Interviewer: The starting design is a 94-residue minibinder against nitrate reductase from Gammaproteobacteria.

Starting design: SELPPSVFARYLKDHVDLVFKYSKATDEEIRAARRRYDELVAGATTEPEKADAQLEWNKDFFKQQGNRYPYKMVQALLALKAEYVAAGLIPAIQ

Target: MSYEQRIIKLIESDELRMSALRAARALGLPGWLIAAGFVRNLVWGRLFDNEVDLGDIDVVYFCTADTSKERDQILERRLCELEPGLPWSVKNQARMHLKHGDTPYKSTLDAMRYWPEKQTSIGVMLDRNDDIVVQHCFDLGFQFNGNVDHNPARTVDVFKKRVSGKGWLKLWPALQIKT

Co-folded model of the target and the binder:
């Protein structure tokens, strides 16, 4: 079974994640994914036999027509109407270069290439045929290697602050931090 | 949202009751969270305002839960939605 098929099987057997994917699909946002810990934490929970409670559900998308924060807040409200009680976060990647001091991104996946950890730069979407589609910036083997691998697109200091602030080693002590 | 106001208000109340049922919050924390909910709902008259109120309350309580929702709590919330869908009170997500 390929790494992609292993991820798909993990997601499709998780009722909470499938409900989140159906809600996000209903918005129909250009280039949308549910990304970051949505996939990463699921894989680590299985690898180390410690499934963690649900954290932020990071919906990312790419639309240059309206990059305002107000649009993202409206979209979060719509997700709350569809699935109340889930910890929705919506971020249009077309404006995120301003926050990070980058040149403008070209797509959702392009923006994700600059996230501090390679294992975080992964997302999933649900297509109109109910098929789970995996989008990733790095080899999917990174998801299963038991590491937190620094992405050189960000400084080691940014990476280390994320690792300590997220508390991943407390949840999964066998993770290996790689700079 | 396409929900009628009375159905949406009932759904949100049931939602909040389940959140308290499955939380590890103390009685004092539950009373504070109920007061906060009542404050936010009292100011909400339009559909966007109601969604804002619920989202803000969810974010406040999510922080109180240590930025994690218990798996059993989220399962109960999904089951509540399924009951409302089965009763024809809200539409299914496509």
């Amino acid at each position: 079974m390929s790494y992609e098929q292993r991820i798909i099987k993990l997601i499709e057997s998780d009722e909470l994640r499938m409900s989140a994917l159906r809600a996000a699909r209903a918005l129909g946002l250009p280039g949308w994914l549910i990304a970051a810990g949505f996939v990463r934490n699921l894989v680590w929970g299985r690898l180390f036999d410690n499934e963690v409670d649900l954290g932020d559900i990071d919906v990312v998308y790419f639309c240059t027509a309206d990059t305002s924060k107000e649009r993202d807040q409206i979209l979060e409200r719509r997700l709350c109407e569809l699935e109340p009680g889930l910890p929705w976060s919506v971020k249009n990647q077309a404006r995120m270069h301003l926050k990070h001091g980058d040149t403008p991104y070209k797509s959702t996946l392009d923006a994700m290439r600059y996230w501090p950890e390679k294992q975080t730069s992964i997302g999933v979407m649900l297509d109109r045929n109910d098929d789970i589609v995996v989008q990733h910036c790095f080899d999917l083997g990174f998801q299963f290697n038991g590491n937190v691998d620094h992405n050189p697109a960000r400084t080691v200091d940014v990476f280390k602050k994320r690792v300590s602030g997220k508390g991943w080693l407390k949840l999964w002590p066998a993770l290996q931090i790689k700079t | 949202s396409e929900l009628p106001p009375s159905v949406f208000a009932r759904y949100l109340k049931d939602h909040v009751d389940l959140v308290f049922k499955y939380s590890k919050a103390t009685d004092e924390e539950i009373r504070a969270a109920r007061r906060r909910y009542d404050e936010l709902v009292a100011g909400a008259t339009t559909e966007p305002e109601k969604a804002d109120a619920q989202l803000e309350w969810n974010k406040d309580f999510f922080k109180q839960q240590g930025n994690r929702y218990p798996y059993k709590m989220v399962q109960a919330l999904l089951a509540l939605k399924a009951e409302y869908v089965a009763a024809g009170l809200i539409p299914a997500i496509q």

How does it sit?

Designer: Binder helices 1 and 3 lie along the target's stretch from Glu76 to Pro87. A binder loop meets target Asp53 and Leu54, and helix 4 reaches target Leu16 and Glu83. All structures and binding outcomes here are computed estimates, and none has been measured.

Interviewer: In helix 4, binder Lys81 forms a salt bridge with target Glu83 and hydrogen-bonds to the backbone of target Leu82. Does p.Lys81Leu outperform the start?

Designer: No, it is predicted to underperform. The variant cannot be placed reliably, so its contacts are unknown, but leucine's side chain can supply neither polar interaction.

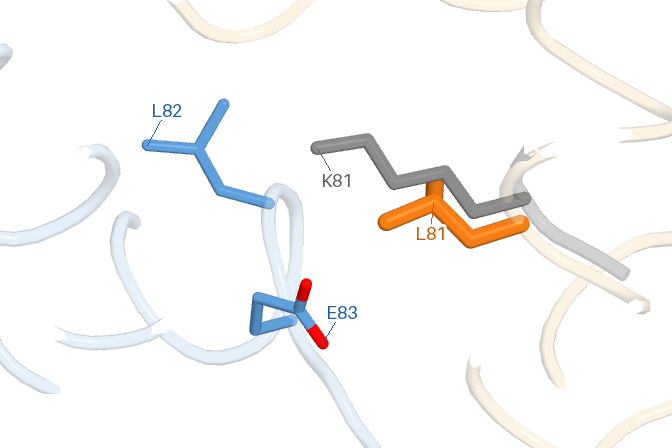
The p.Lys81Leu site, with the old side chain gray, the new one orange, and target Leu82 and Glu83 blue. In every panel, a dashed line is a polar contact in that particular model; some don't hold up in repeat predictions, and the text doesn't count them.

Interviewer: Binder Gln54, in helix 3, rests against target Cys80. Does p.Gln54Phe leave affinity unchanged?

Designer: No, predicted affinity increases, making this variant the current lead. Phenylalanine meets target Pro84, whose nonpolar ring probably suits an aromatic partner better than an amide.

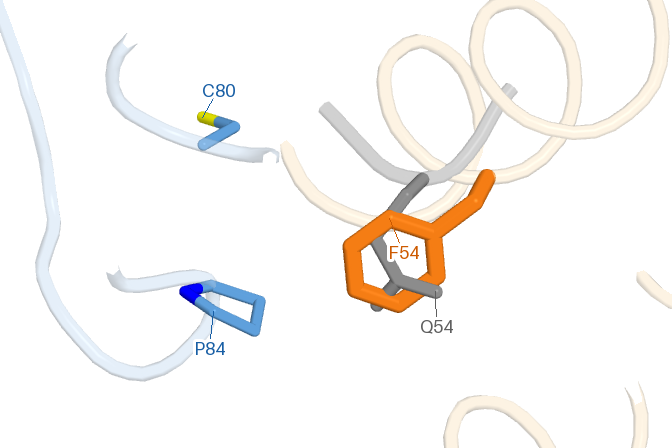
The p.Gln54Phe site with target Cys80 and Pro84.

Interviewer: Further along that helix, binder Phe62 lies against target Pro87. Gain, loss or no change from p.Phe62Gln?

Designer: A large predicted loss, with no dependable placement of the binder. Polar glutamine is probably a poor replacement for a ring covering proline.

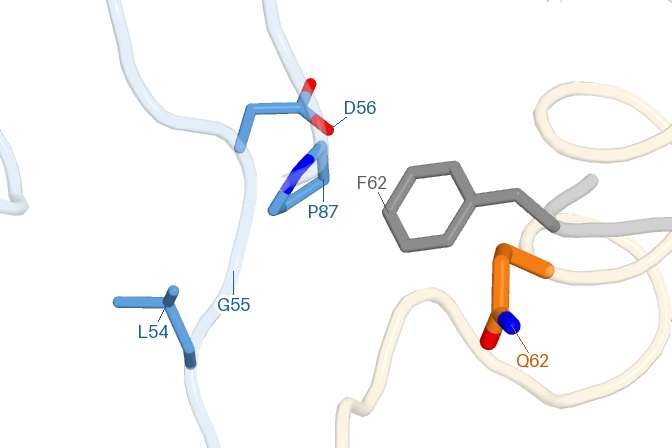
The p.Phe62Gln site with target Leu54, Gly55, Asp56 and Pro87.

Interviewer: Binder Pro70, in the loop, grazes target Asp53. Is binding tighter, looser or the same with p.Pro70Ala?

Designer: Looser, as modelled. Alanine grazes the same residue, so that contact doesn't explain it. Proline's rigidity may help shape the loop.

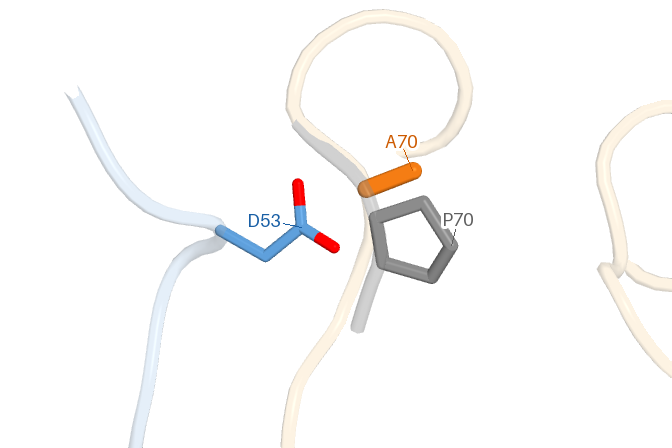
The p.Pro70Ala site with target Asp53.

Interviewer: Binder Glu47, in helix 3, has no consistent target contact. Tell me what p.Glu47Asn does to affinity.

Designer: It leaves predicted affinity about unchanged and is not carried forward. Asparagine only brushes target Glu81, suggesting a peripheral position.

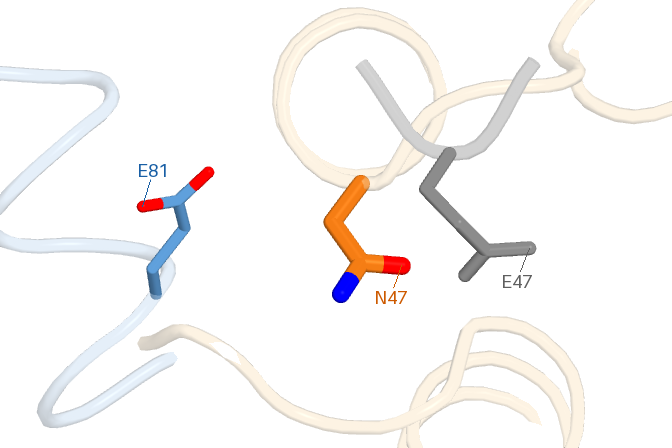
The p.Glu47Asn site with target Glu81.

Interviewer: Back at binder Pro70, which skims target Asp53, what's the verdict on p.Pro70Val?

Designer: Unfavourable, with far weaker predicted binding and an uncertain placement. Like alanine, valine lacks proline's backbone constraint, and its branching may suit this loop even less.

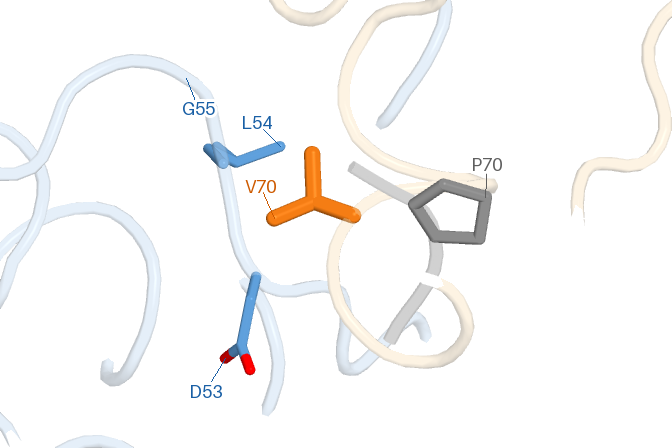
The p.Pro70Val site with target Asp53, Leu54 and Gly55.

Interviewer: Binder Leu77, in helix 4, sits against target Gly85. Is it correct to say that p.Leu77Phe outperforms the current lead?

Designer: Correct, it is predicted to, and the substitution joins p.Gln54Phe in the current lead. The ring still meets target Gly85, perhaps covering its exposed backbone more fully. Binder Phe8, Leu12 and Pro48 gain contacts with target Glu81, Pro84 and Arg77 respectively, though hydrogen bonds to target Asp14 and Leu82 disappear.

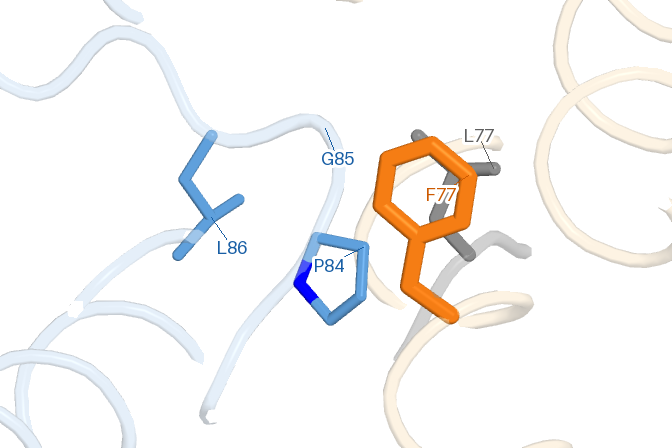
The p.Leu77Phe site with target Pro84, Gly85 and Leu86.

Interviewer: In the binder's loop, Arg68 leans on target Asp53. Does p.Arg68Lys leave affinity where it is?

Designer: No, computed affinity rises, and the current lead takes this substitution too. Lysine keeps the positive charge and the contact with target Asp53. Its slimmer tip may fit better, but the contacts offer no clear explanation.

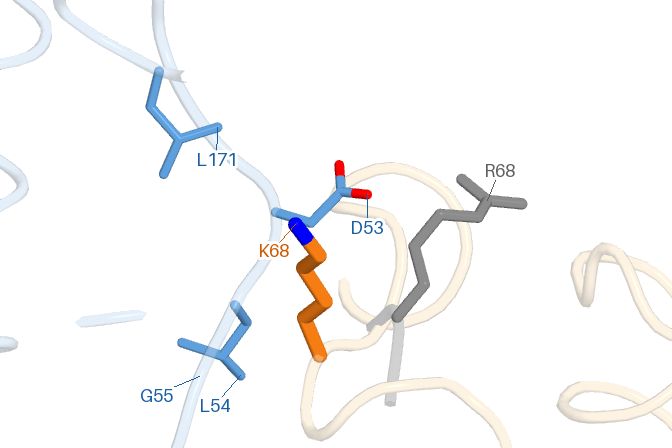
The p.Arg68Lys site with target Asp53, Leu54, Gly55 and Leu171.

Interviewer: Binder Leu55, in helix 3, nestles against target Glu76, Arg77 and Cys80. Gain, loss or no change from p.Leu55Phe?

Designer: A predicted loss. Phenylalanine touches the same residues, but binder Lys59 loses its salt bridge to target Glu76, and binder Phe8 and Pro48 lose contacts. The extra bulk may push the facing helices apart.

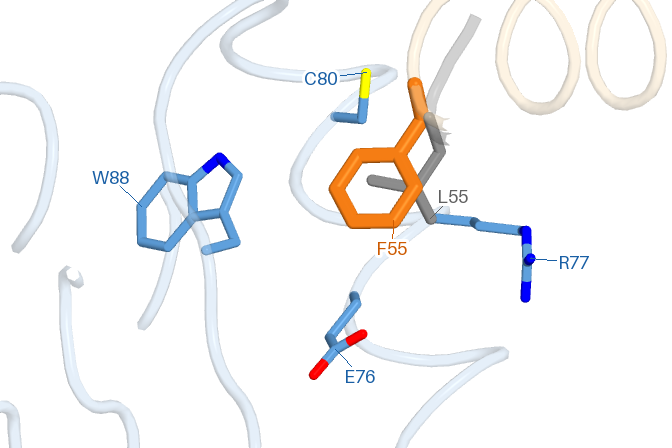
The p.Leu55Phe site with target Glu76, Arg77, Cys80 and Trp88.

Interviewer: Ser1, at the binder's tip, makes no lasting target contact. Your verdict on p.Ser1Gln: tighter, looser or the same?

Designer: About the same in the prediction, so the current lead stays. Glutamine finds no steady partner either, presumably being too far away.

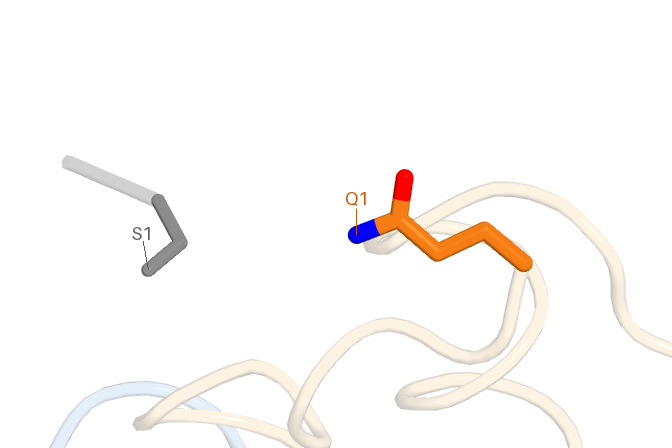
The p.Ser1Gln site, with the old binder laid onto the new pose and no target residue near enough to draw.

Interviewer: Binder Lys81 now hydrogen-bonds to target Ser19 while pairing with target Glu83. Tell me what p.Lys81Tyr does to affinity.

Designer: It lowers predicted affinity. Tyrosine only brushes target Glu83, and both polar links go. Together with the leucine variant, this suggests that the positive charge matters here.

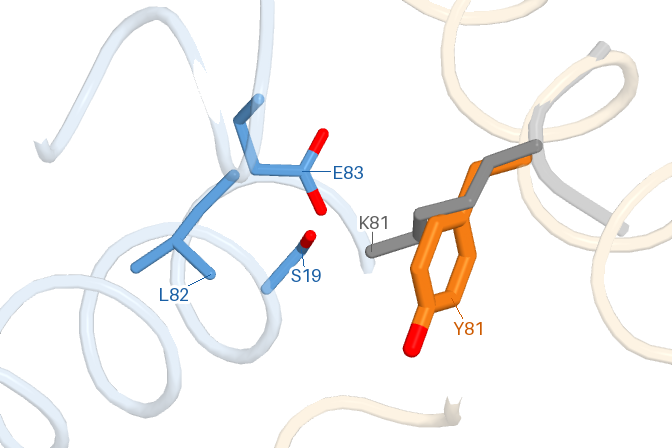
The p.Lys81Tyr site with target Ser19, Leu82 and Glu83.

Interviewer: Binder Asp52, in helix 3, forms a salt bridge with target Arg77. What's the verdict on p.Asp52Glu?

Designer: Unfavourable, with much weaker predicted binding. The bridge survives, but binder Asn58 loses its hydrogen bond to target Gly85, and binder Phe62 leaves target Gly55 and Pro87. Accommodating the longer side chain may shift the helix.

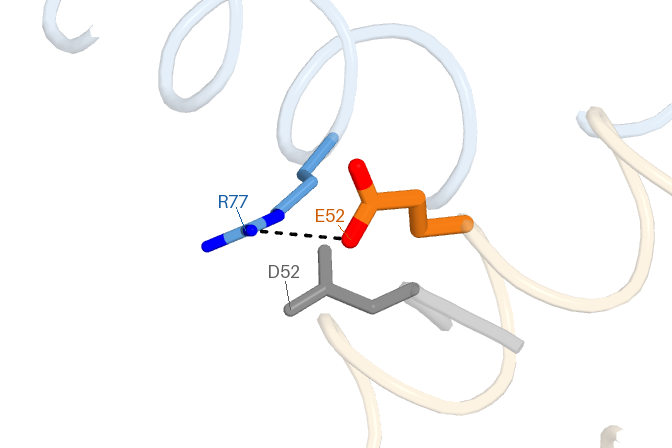
The p.Asp52Glu site with target Arg77.

Interviewer: Binder Asn58, also in helix 3, hydrogen-bonds to the backbone of target Gly85. Does p.Asn58Ser outperform the current lead?

Designer: No, it is expected to underperform. Serine makes no consistent contact, probably being too short to reach that backbone. Binder Phe62 again loses its hold on target Gly55 and Pro87.

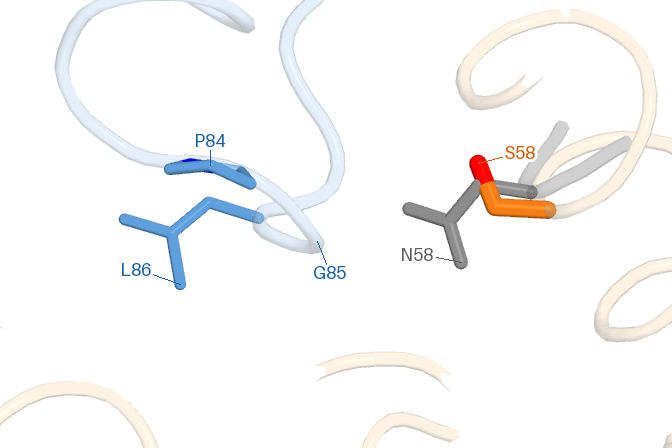
The p.Asn58Ser site with target Pro84, Gly85 and Leu86.

Interviewer: Binder Phe54 now covers target Cys80, Pro84 and Gly85. Does p.Phe54Asp leave affinity intact?

Designer: No, predicted affinity drops sharply. Aspartate reaches only target Cys80, and binder Asn58 loses its hydrogen bond. Since glutamine also trails phenylalanine, this patch seems to prefer a broad nonpolar face.

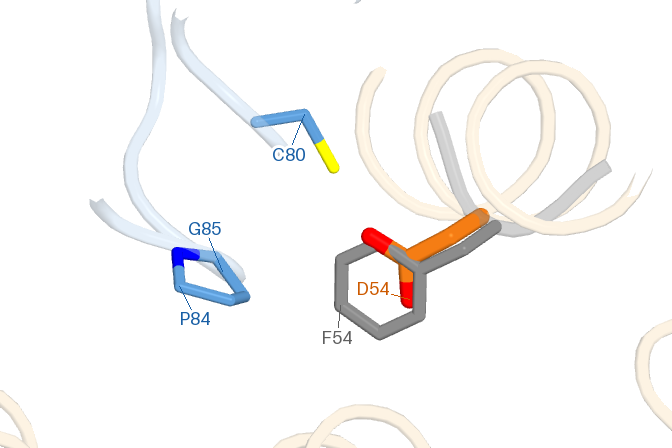
The p.Phe54Asp site with target Cys80, Pro84 and Gly85.

Interviewer: Returning to binder Asp52, paired with target Arg77: gain, loss or no change from p.Asp52Trp?

Designer: A large computed loss. Tryptophan touches the arginine without a salt bridge, and binder Phe62 loses the same contacts as with glutamate. The position appears to need both short length and negative charge.

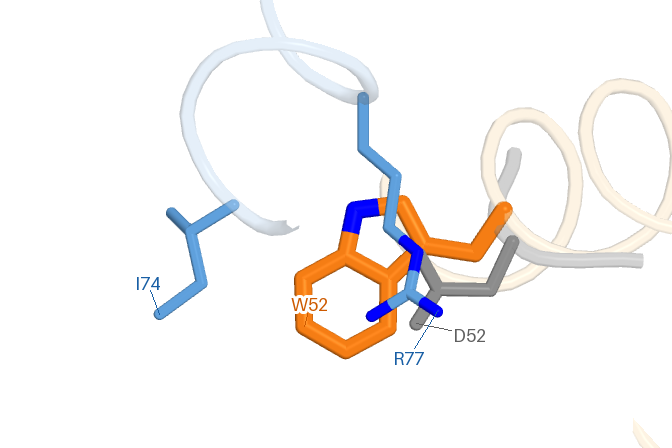
The p.Asp52Trp site with target Ile74 and Arg77.

Interviewer: Binder Leu12, in helix 1, rests on target Pro84. Tighter, looser or the same with p.Leu12Met?

Designer: Far looser, as modelled. Methionine still meets that proline, and binder His15 gains a hydrogen bond to its backbone, while binder Pro48 and Ala51 lose contacts with target Arg77 and Glu81 respectively. Leucine's branched shape may seat the helices better, but the contacts don't readily explain so large a drop.

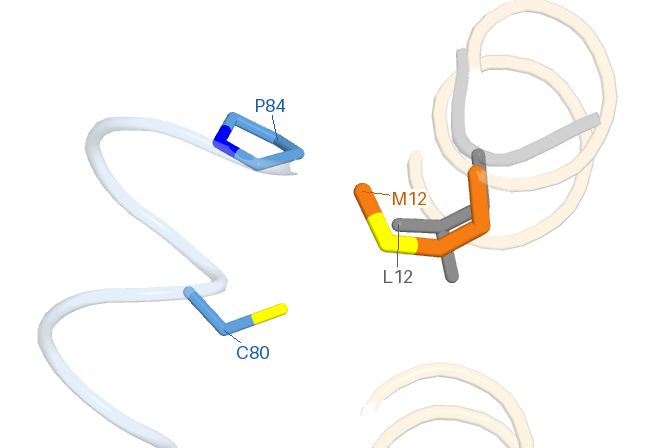
The p.Leu12Met site with target Cys80 and Pro84.

Interviewer: Which variant ranks highest overall?

Designer: The one carrying p.Gln54Phe, p.Leu77Phe and p.Arg68Lys. Its predicted binding is far better than the start's, and its interface is modelled with confidence.

Its sequence: SELPPSVFARYLKDHVDLVFKYSKATDEEIRAARRRYDELVAGATTEPEKADAFLEWNKDFFKQQGNKYPYKMVQAFLALKAEYVAAGLIPAIQ

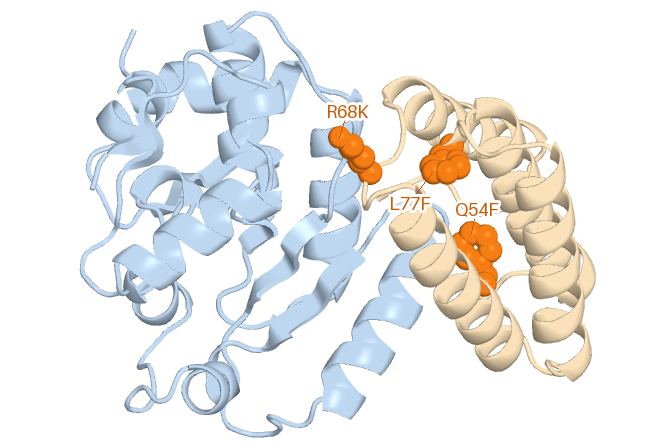
The whole final complex, with the target pale blue, the binder pale orange, and the side chains that differ from the start as orange spheres.

Interviewer: So what does this target want from a binder?

Designer: The predictions favour nonpolar cover around target Pro84, Gly85 and Pro87, supplied by phenylalanines at binder positions 54, 62 and 77 and leucine at 12. Around that, they favour polar partners of suitable reach: binder Asp52 for target Arg77, binder Asn58 for the backbone of target Gly85, binder Lys81 for target Glu83, and binder Lys68 beside target Asp53. Binder Pro70 seems worth keeping for loop shape, while the substitutions at binder positions 1 and 47 make little difference.

On the binder, the predictions argue against polar replacements at 54 and 62, added bulk at 52 and 55, a shorter side chain at 58, and losing the charge at 81. Even conservative swaps need care, since glutamate at 52 and methionine at 12 keep their local contacts yet are predicted to bind far more weakly.